Target, a response regulator from Herbaspirillum (possibly a single domain of it): MTASDPVILIIEDDEGLRMLARRRLEKRGYKVDSAGSIVQARSMVRDGGFDLLVIDYQLDDNMSGLDFYNELREEGVHIPAVMCSGFSDEWHVNEALRCGIAHVLPKTQDYLDELPDLVRLVLEQQAGTD

Starting binder, a nanobody (VHH) of 119 residues: EVQLLESGGGLVQPGGSLRLSCAASGRTSNILFEAWFRQAPGKERELVSEISRGGSTYYADSVKGRFTISRDNSKNTLYLQMNSLKPEDTAVYYCNAFVQEQLTLRSYWGQGTLVTVSS

The two are predicted to dock like this:
Amino acid sequence: MTASDPVILIIEDDEGLRMLARRRLEKRGYKVDSAGSIVQARSMVRDGGFDLLVIDYQLDDNMSGLDFYNELREEGVHIPAVMCSGFSDEWHVNEALRCGIAHVLPKTQDYLDELPDLVRLVLEQQAGTD
Amino acid sequence: EVQLLESGGGLVQPGGSLRLSCAASGRTSNILFEAWFRQAPGKERELVSEISRGGSTYYADSVKGRFTISRDNSKNTLYLQMNSLKPEDTAVYYCNAFVQEQLTLRSYWGQGTLVTVSS
Repeated sequence: MTASDPVILIIEDDEGLRMLARRRLEKRGYKVDSAGSIVQARSMVRDGGFDLLVIDYQLDDNMSGLDFYNELREEGVHIPAVMCSGFSDEWHVNEALRCGIAHVLPKTQDYLDELPDLVRLVLEQQAGTD
Repeated sequence: EVQLLESGGGLVQPGGSLRLSCAASGRTSNILFEAWFRQAPGKERELVSEISRGGSTYYADSVKGRFTISRDNSKNTLYLQMNSLKPEDTAVYYCNAFVQEQLTLRSYWGQGTLVTVSS
């Protein structure tokens, strides 16, 4: 991991959280872009170059983050994803994992502190397994 | 459910100082961390500083060493001490609080206070 830095896309409609999440990942050395809507995120993903998505489950576009992830998969886009969500119940978490989301991170007081380590874990899993 | 009111902005000469305040009211016990953002004319809003409930702080490189964020929990008030002000610090400054609501985080914003650094 020394010659190139992974590029992370954060998809989060809350401007404050989007900016702070970006800061936390950048502090760990990642290259980070962000999108405030699914429309913006779709355009950015089509331009390419992302190694991992951080997707908020609850977005303003009347489409969940999981729905967007599934749309990307149906179009042949296979970027690993961490889903961030208000923790609700086991069924919603299990559904995201069943659809191929690598990890679900609850948006609690520890969210911004835990996110960079989880991103590292997911990226290492991608690099270490074929 | 959280209301934020900024104050302390104004006109100041380069090299001067200002102290911004942000009074929080409502359900303030659920605030997890707070931040100052700013937006200069024609620019996007940017993070200036943040402070967590535990007291950890962050400063943007452009203000590090000149600005100090602090909180008075007895008054539910966030402060930004701004020293050695430069013309590029001219902006509307916004207070932002991140509140745990049930199973999610939600941010609340103040109306902003204008800081102008000009001779």

The site comprised a target helix bearing E15, G16, L17, M19, L20, R23, R24 and K27, the adjoining D14, a patch around S85 and G86, and the K107–D110 loop leading into helical Y111–D113. The nanobody met it with all three CDRs and several framework residues. Positions are numbered sequentially along each chain, not by an antibody scheme.

All structures and outcomes here came from computation, and no affinity was measured. Each mutant was made from and compared with the reference, meaning the best design up to that point, initially the starting binder.

F33Y changed a CDR1 phenylalanine that lay against target L20 and L112. Relative to the reference, it was predicted to strengthen the association. Y33 contacted target Q109 and L112 and hydrogen-bonded to the backbone of both. The added hydroxyl probably let the ring engage exposed backbone while keeping a nonpolar contact. F33Y was carried forward.

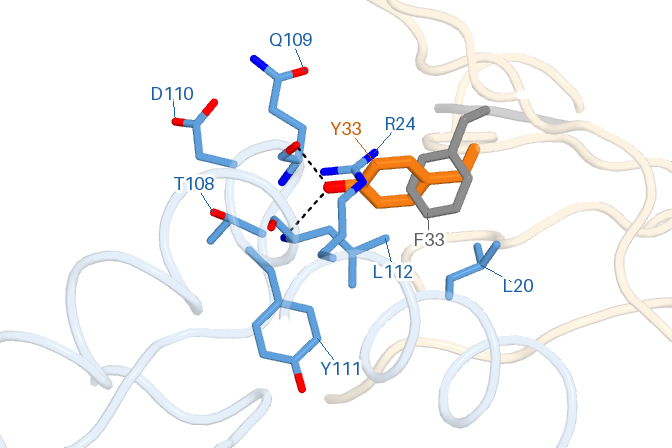
F33Y near target L20, Q109 and L112, with the old side chain in gray, the new one in orange and target residues in blue. Only one of the repeated predictions is pictured each time, with dashes for its possible hydrogen bonds; some don't hold up in repeat predictions, and the text doesn't count them.

L105W replaced a CDR3 leucine that touched target L17 and K107. In the model, it left binding about where it was. The indole reached further, to target T108, Q109, Y111 and L112, and hydrogen-bonded to the backbone of K107 and T108, while binder Q100 met target T108. However, binder Y33 lost its backbone hydrogen bonds, so gains and losses may have cancelled. The reference kept L105.

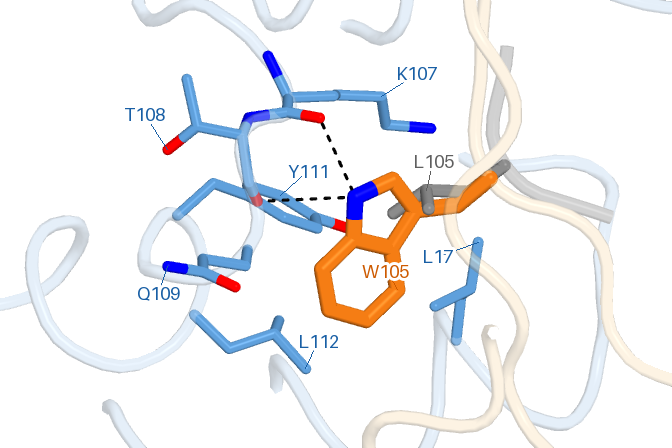
L105W with target L17, K107–Q109, Y111 and L112.

S107R altered a CDR3 serine that hydrogen-bonded to target D14 through both side chain and backbone. Versus the reference, this mutant was predicted to be a much weaker binder. It could not be placed on the target with confidence, so its contacts were unknown. Arginine might seem a natural partner for an aspartate, but it was perhaps too long for a space that serine fitted. The change was discarded.

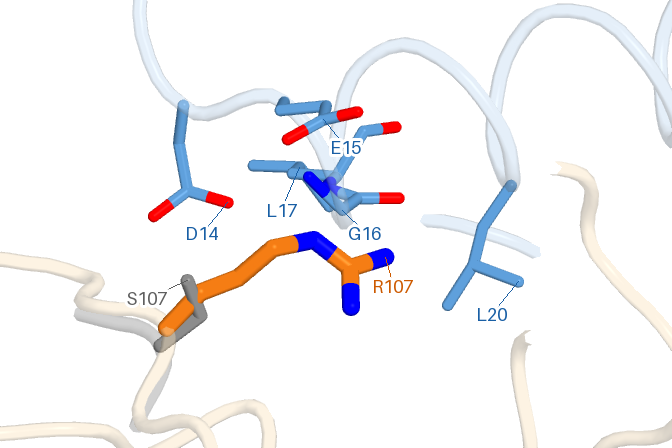
S107R overlaid on the reference pose, with target D14–L17 and L20.

L103H+L105Y exchanged two CDR3 leucines, the first resting on target F87 and the second on target L17 and K107. The computed result was a large loss of binding, and no reliable arrangement of the complex emerged. More polar rings may have suited these contacts poorly, although position 105 had accepted tryptophan and neither change was tested alone. Both leucines stayed.

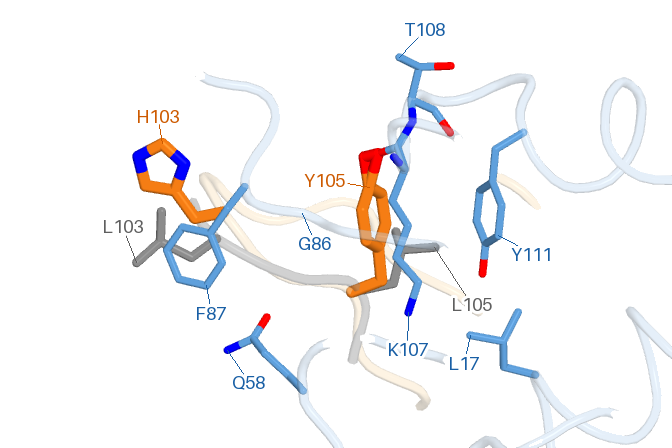
L103H+L105Y with target L17, G86, F87, K107 and Y111.

Y58D changed a CDR2 tyrosine that leaned against target R23. The predicted effect on binding was positive. D58 formed salt bridges with target R23 and K27, and the backbone of binder Y59 gained a hydrogen bond to R23. A carboxylate probably complemented this basic end of the helix better than an uncharged ring did. Y58D joined F33Y in the reference.

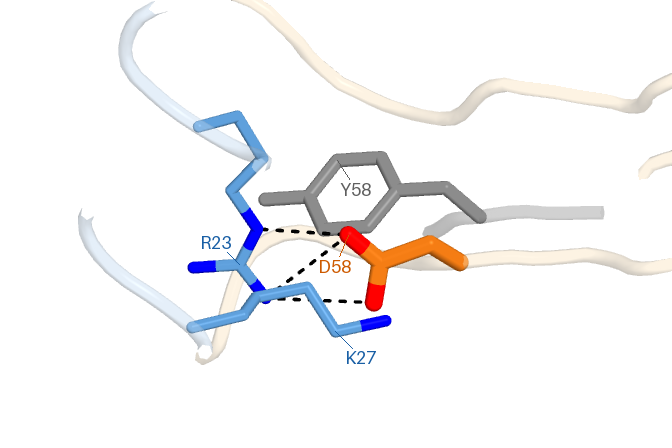
Y58D with target R23 and K27.

R53L replaced a CDR2 arginine that hydrogen-bonded to target Q109. It did not appreciably alter the predicted association. Leucine, whose side chain cannot form that bond, only grazed Q109, suggesting that the original contact contributed little. The reference retained R53.

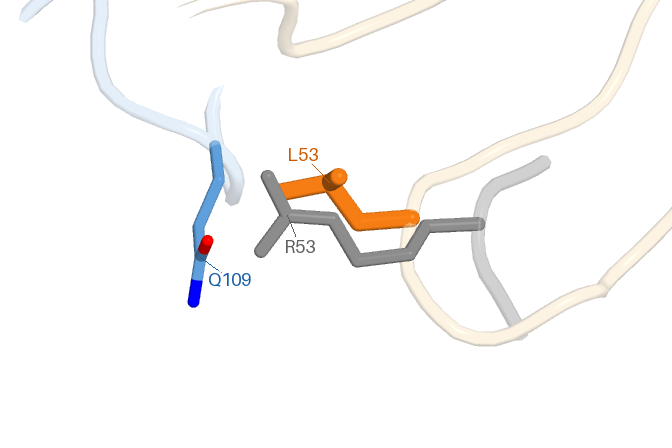
R53L with target Q109.

F98R changed the CDR3 phenylalanine that covered target G16, L17 and L20. Placed in the reference, it shifted modelled binding sharply for the worse. R98 still touched both leucines but brought its positive charge close to target R24. Binder Y33 also lost its packing against target L112, and binder D58 its packing against target K27. A charge on a hydrophobic patch, beside another of the same sign, was the likely cause. The mutant was dropped.

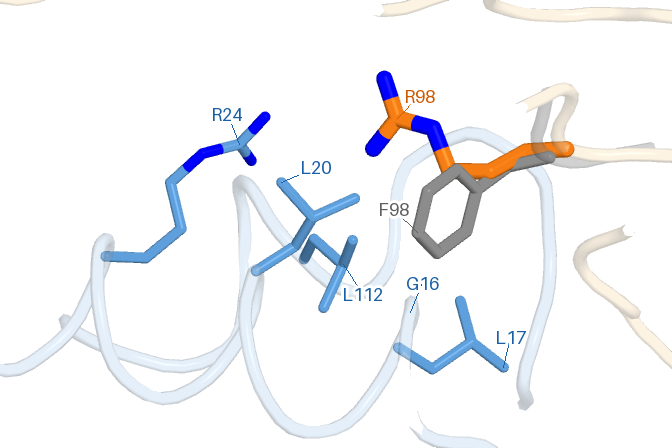
F98R with target G16, L17, L20, R24 and L112.

S107D returned to the CDR3 serine bonded to target D14. Versus the reference, this mutant was probably the weaker binder, as computed. D107 hydrogen-bonded to the backbone of target G16 and L17 but sat against the like-charged D14. Binder W109 gained contact with target E15, while binder D58 no longer lay against target K27. Repulsion plausibly outweighed the new bonds, and together with S107R this suggested a preference for a small, neutral residue. Serine was kept.

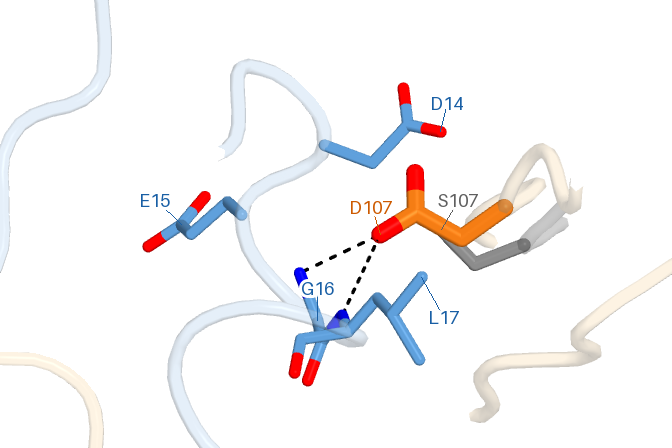
S107D with target D14, E15, G16 and L17.

T104S altered a CDR3 threonine that only brushed target Q58 and G86. Predicted binding came out roughly level with the reference. Serine made the same marginal contacts, so the missing methyl group apparently had little role. The change was not adopted.

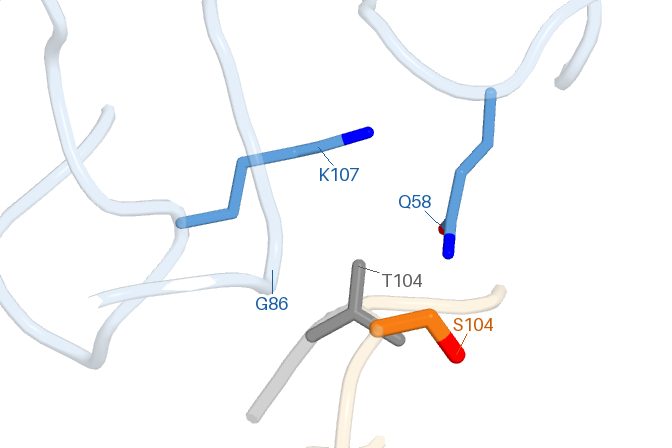
T104S with target Q58, G86 and K107.

L32P replaced a CDR1 leucine that rested on target Q109. The modelled outlook for binding was favorable. Proline kept that contact, while binder N30 gained a hydrogen bond to target Q109, binder S52 gained one to target R24, and binder R45 settled against target E15. Binder L105 left target L17, and binder S107 lost its backbone bond to target D14. Proline restricts the backbone and may have held CDR1 in a useful shape, though the local contact alone did not explain the gain. L32P was carried forward.

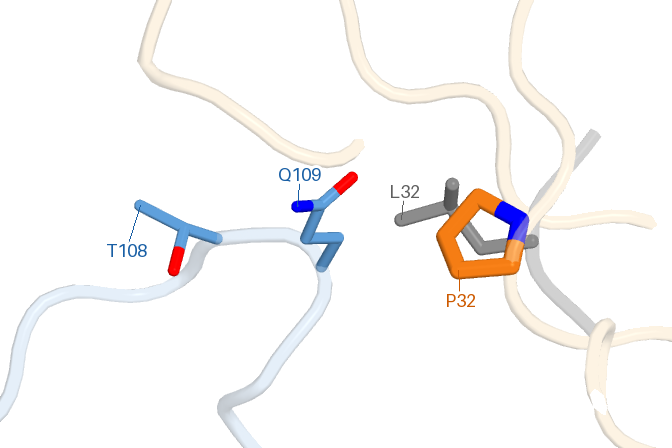
L32P with target T108 and Q109.

F98L+S107R changed both the phenylalanine over target G16, L17 and L20 and the serine bonded to target D14. Relative to the reference, the pair was predicted to weaken the association greatly. The model gave no dependable placement for the binder. Because S107R had done the same alone, it could have accounted for the loss, and little could be inferred about F98L. The reference was unchanged.

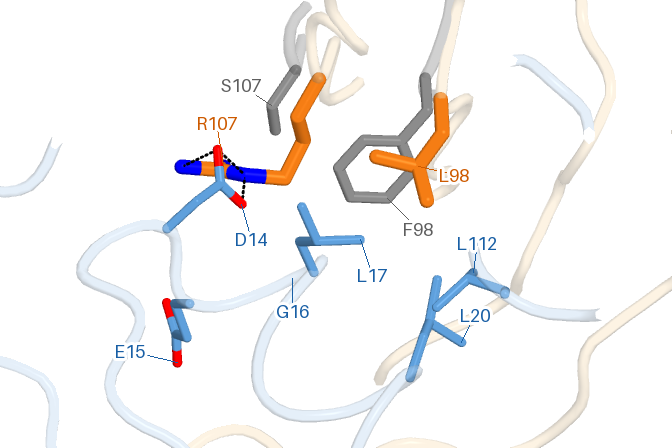
F98L+S107R with target D14–L17, L20 and L112.

P32K+L105H replaced the CDR1 proline against target Q109 and the CDR3 leucine that now touched target T108 and Y111 and shared a backbone hydrogen bond with target K107. Together they moved computed binding strongly in the unfavorable direction. K32 still met target Q109, and H105 touched target L17, Q109 and Y111 but lacked the bond to K107. Binder N30 lost its bond to target Q109, and binder Y33 lost its packing there and its bond to the target Y111 backbone. The grip on this loop appeared to loosen, but the effect could not be assigned to either change. Neither was kept.

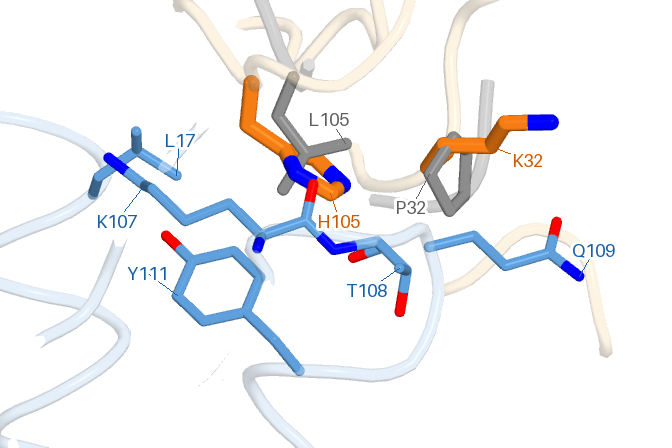
P32K+L105H with target L17, K107–Q109 and Y111.

D58E lengthened the CDR2 aspartate that paired with target R23 and K27. The mutant was expected to be a weaker binder than the reference. E58 kept the salt bridge to K27 but not to R23. The hydrogen bonds from binder N30 and S52 also disappeared, although binder L103 and L105 gained contacts with target G86 and L17, respectively. The extra methylene probably carried the charge past the point where it could serve both partners. D58 remained.

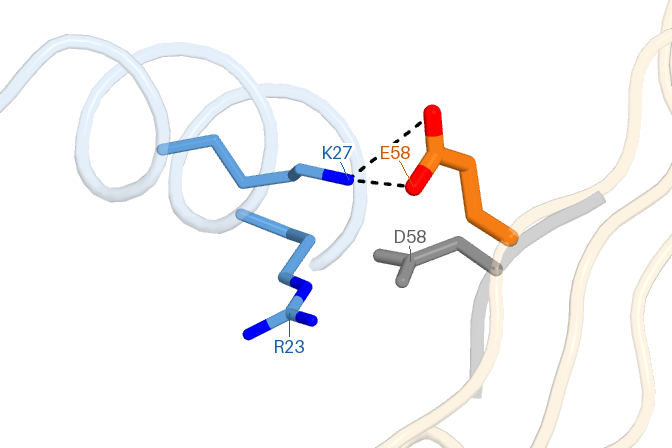
D58E with target R23 and K27.

Y33L removed the CDR1 tyrosine that lay against target Q109 and L112 and hydrogen-bonded to the backbone of Q109, Y111 and L112. The result was a predicted loss of binding. L33 touched only target L20, binder E50 lost its contact with that leucine, and the bonds from binder N30 and S52 were again absent. As with the original phenylalanine, a side chain without a hydroxyl could not engage the target backbone, which likely explained the preference for tyrosine. Y33 was retained.

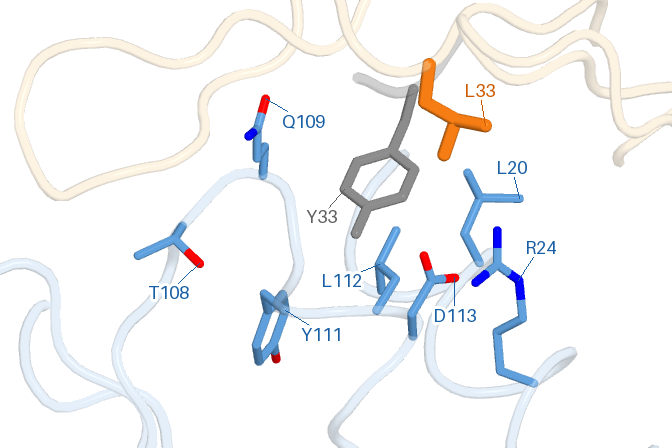
Y33L with target L20, R24, Q109, Y111 and L112.

N96D changed an asparagine at the base of CDR3 that scarcely reached target G16. Its computed effect on binding was about neutral. The similarly sized aspartate was just as peripheral. Elsewhere, binder L103, L105 and S107 gained contacts while binder N30, Y33 and S52 lost hydrogen bonds, shifts that may have offset one another. The reference kept N96.

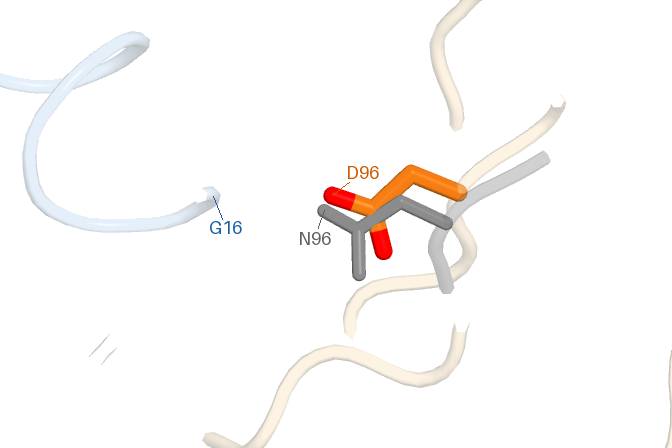
N96D with target G16.

N96Q lengthened the same asparagine at the fringe of target G16. Relative to the reference, it weakened the modelled association. Q96 made only glancing contact with target D14 and G16, and the contacts offered no clear explanation. Since aspartate had been tolerated, the added length may have mattered. The change was set aside.

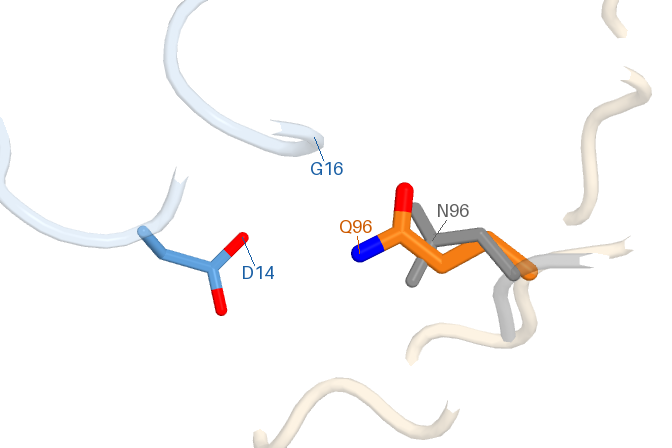
N96Q with target D14 and G16.

S52I replaced a CDR2 serine that hydrogen-bonded to target R24. It shifted predicted binding unfavorably. Isoleucine lost the bond and merely skimmed target R24 and D113. N96D had shed the same bond without a net cost, so placing a branched, nonpolar group near charged residues may also have contributed. S52 stayed.

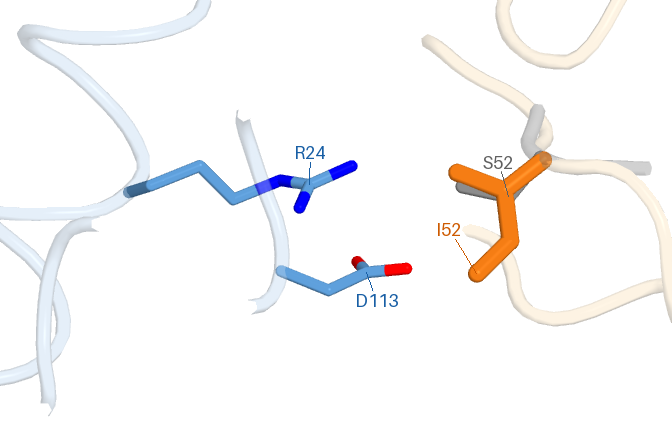
S52I with target R24 and D113.

F98L+Q100E changed two CDR3 residues: the phenylalanine over target G16, L17 and L20, and a glutamine that touched target T108 and Q109 and hydrogen-bonded to the Q109 backbone. Versus the reference, this mutant was predicted to be the stronger binder. L98 kept contact with both leucines, and E100 kept the T108 contact and the backbone bond. Binder L105 regained target L17, binder S107 recovered its backbone bond to target D14, and binder W109 met target E15. A smaller hydrophobic residue may have let CDR3 settle closer, but neither change was isolated, so the credit belonged to the pair. Both were carried forward.

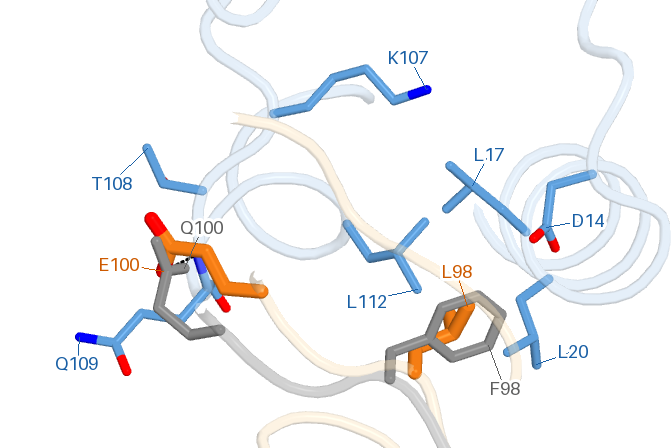
F98L+Q100E with target D14, L17, L20, K107–Q109 and L112.

The best design overall was therefore L32P+F33Y+Y58D+F98L+Q100E. Its interface was modelled with confidence, and its predicted binding was far better than that of the starting binder.

Final binder: EVQLLESGGGLVQPGGSLRLSCAASGRTSNIPYEAWFRQAPGKERELVSEISRGGSTDYADSVKGRFTISRDNSKNTLYLQMNSLKPEDTAVYYCNALVEEQLTLRSYWGQGTLVTVSS

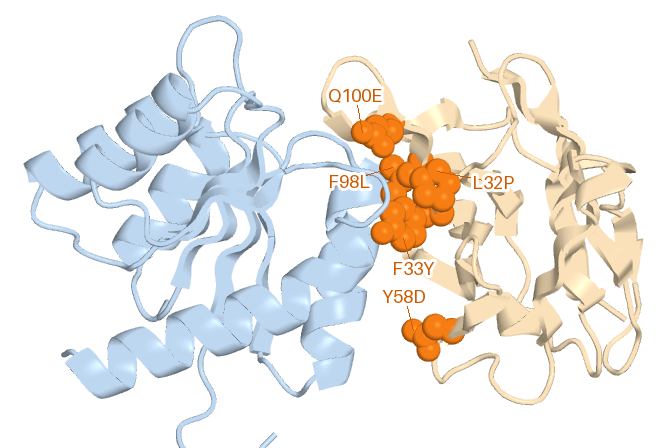
The final complex, with the target in pale blue, the binder in pale orange and the side chains that differ from the start as orange spheres.

Taken together, the predictions favored a hydrophobic center surrounded by well-fitted polar contacts. Target L17 and L20 were best covered by a nonpolar residue at binder position 98, either phenylalanine or, together with E100, leucine. Leucine at binder position 105, where tryptophan did about as well, and framework F37 and L47 extended this cover. The target segment from Q109 to L112 favored tyrosine at binder position 33, with a hydroxyl for its backbone, and proline beside it at 32. Target R23 and K27 favored the short carboxylate of binder D58, and target D14 the small, neutral binder S107. Salt bridges from binder R45 to target E15 and from binder E50 to target R24 were present at both start and finish but were not tested.

The changes made at binder positions 53 and 104 mattered little. The predictions argued against arginine at binder position 98, arginine or aspartate at 107, loss of the hydroxyl at 33 or 52, lengthening the side chain at 58 or 96, and the combinations that put histidine or tyrosine at 105.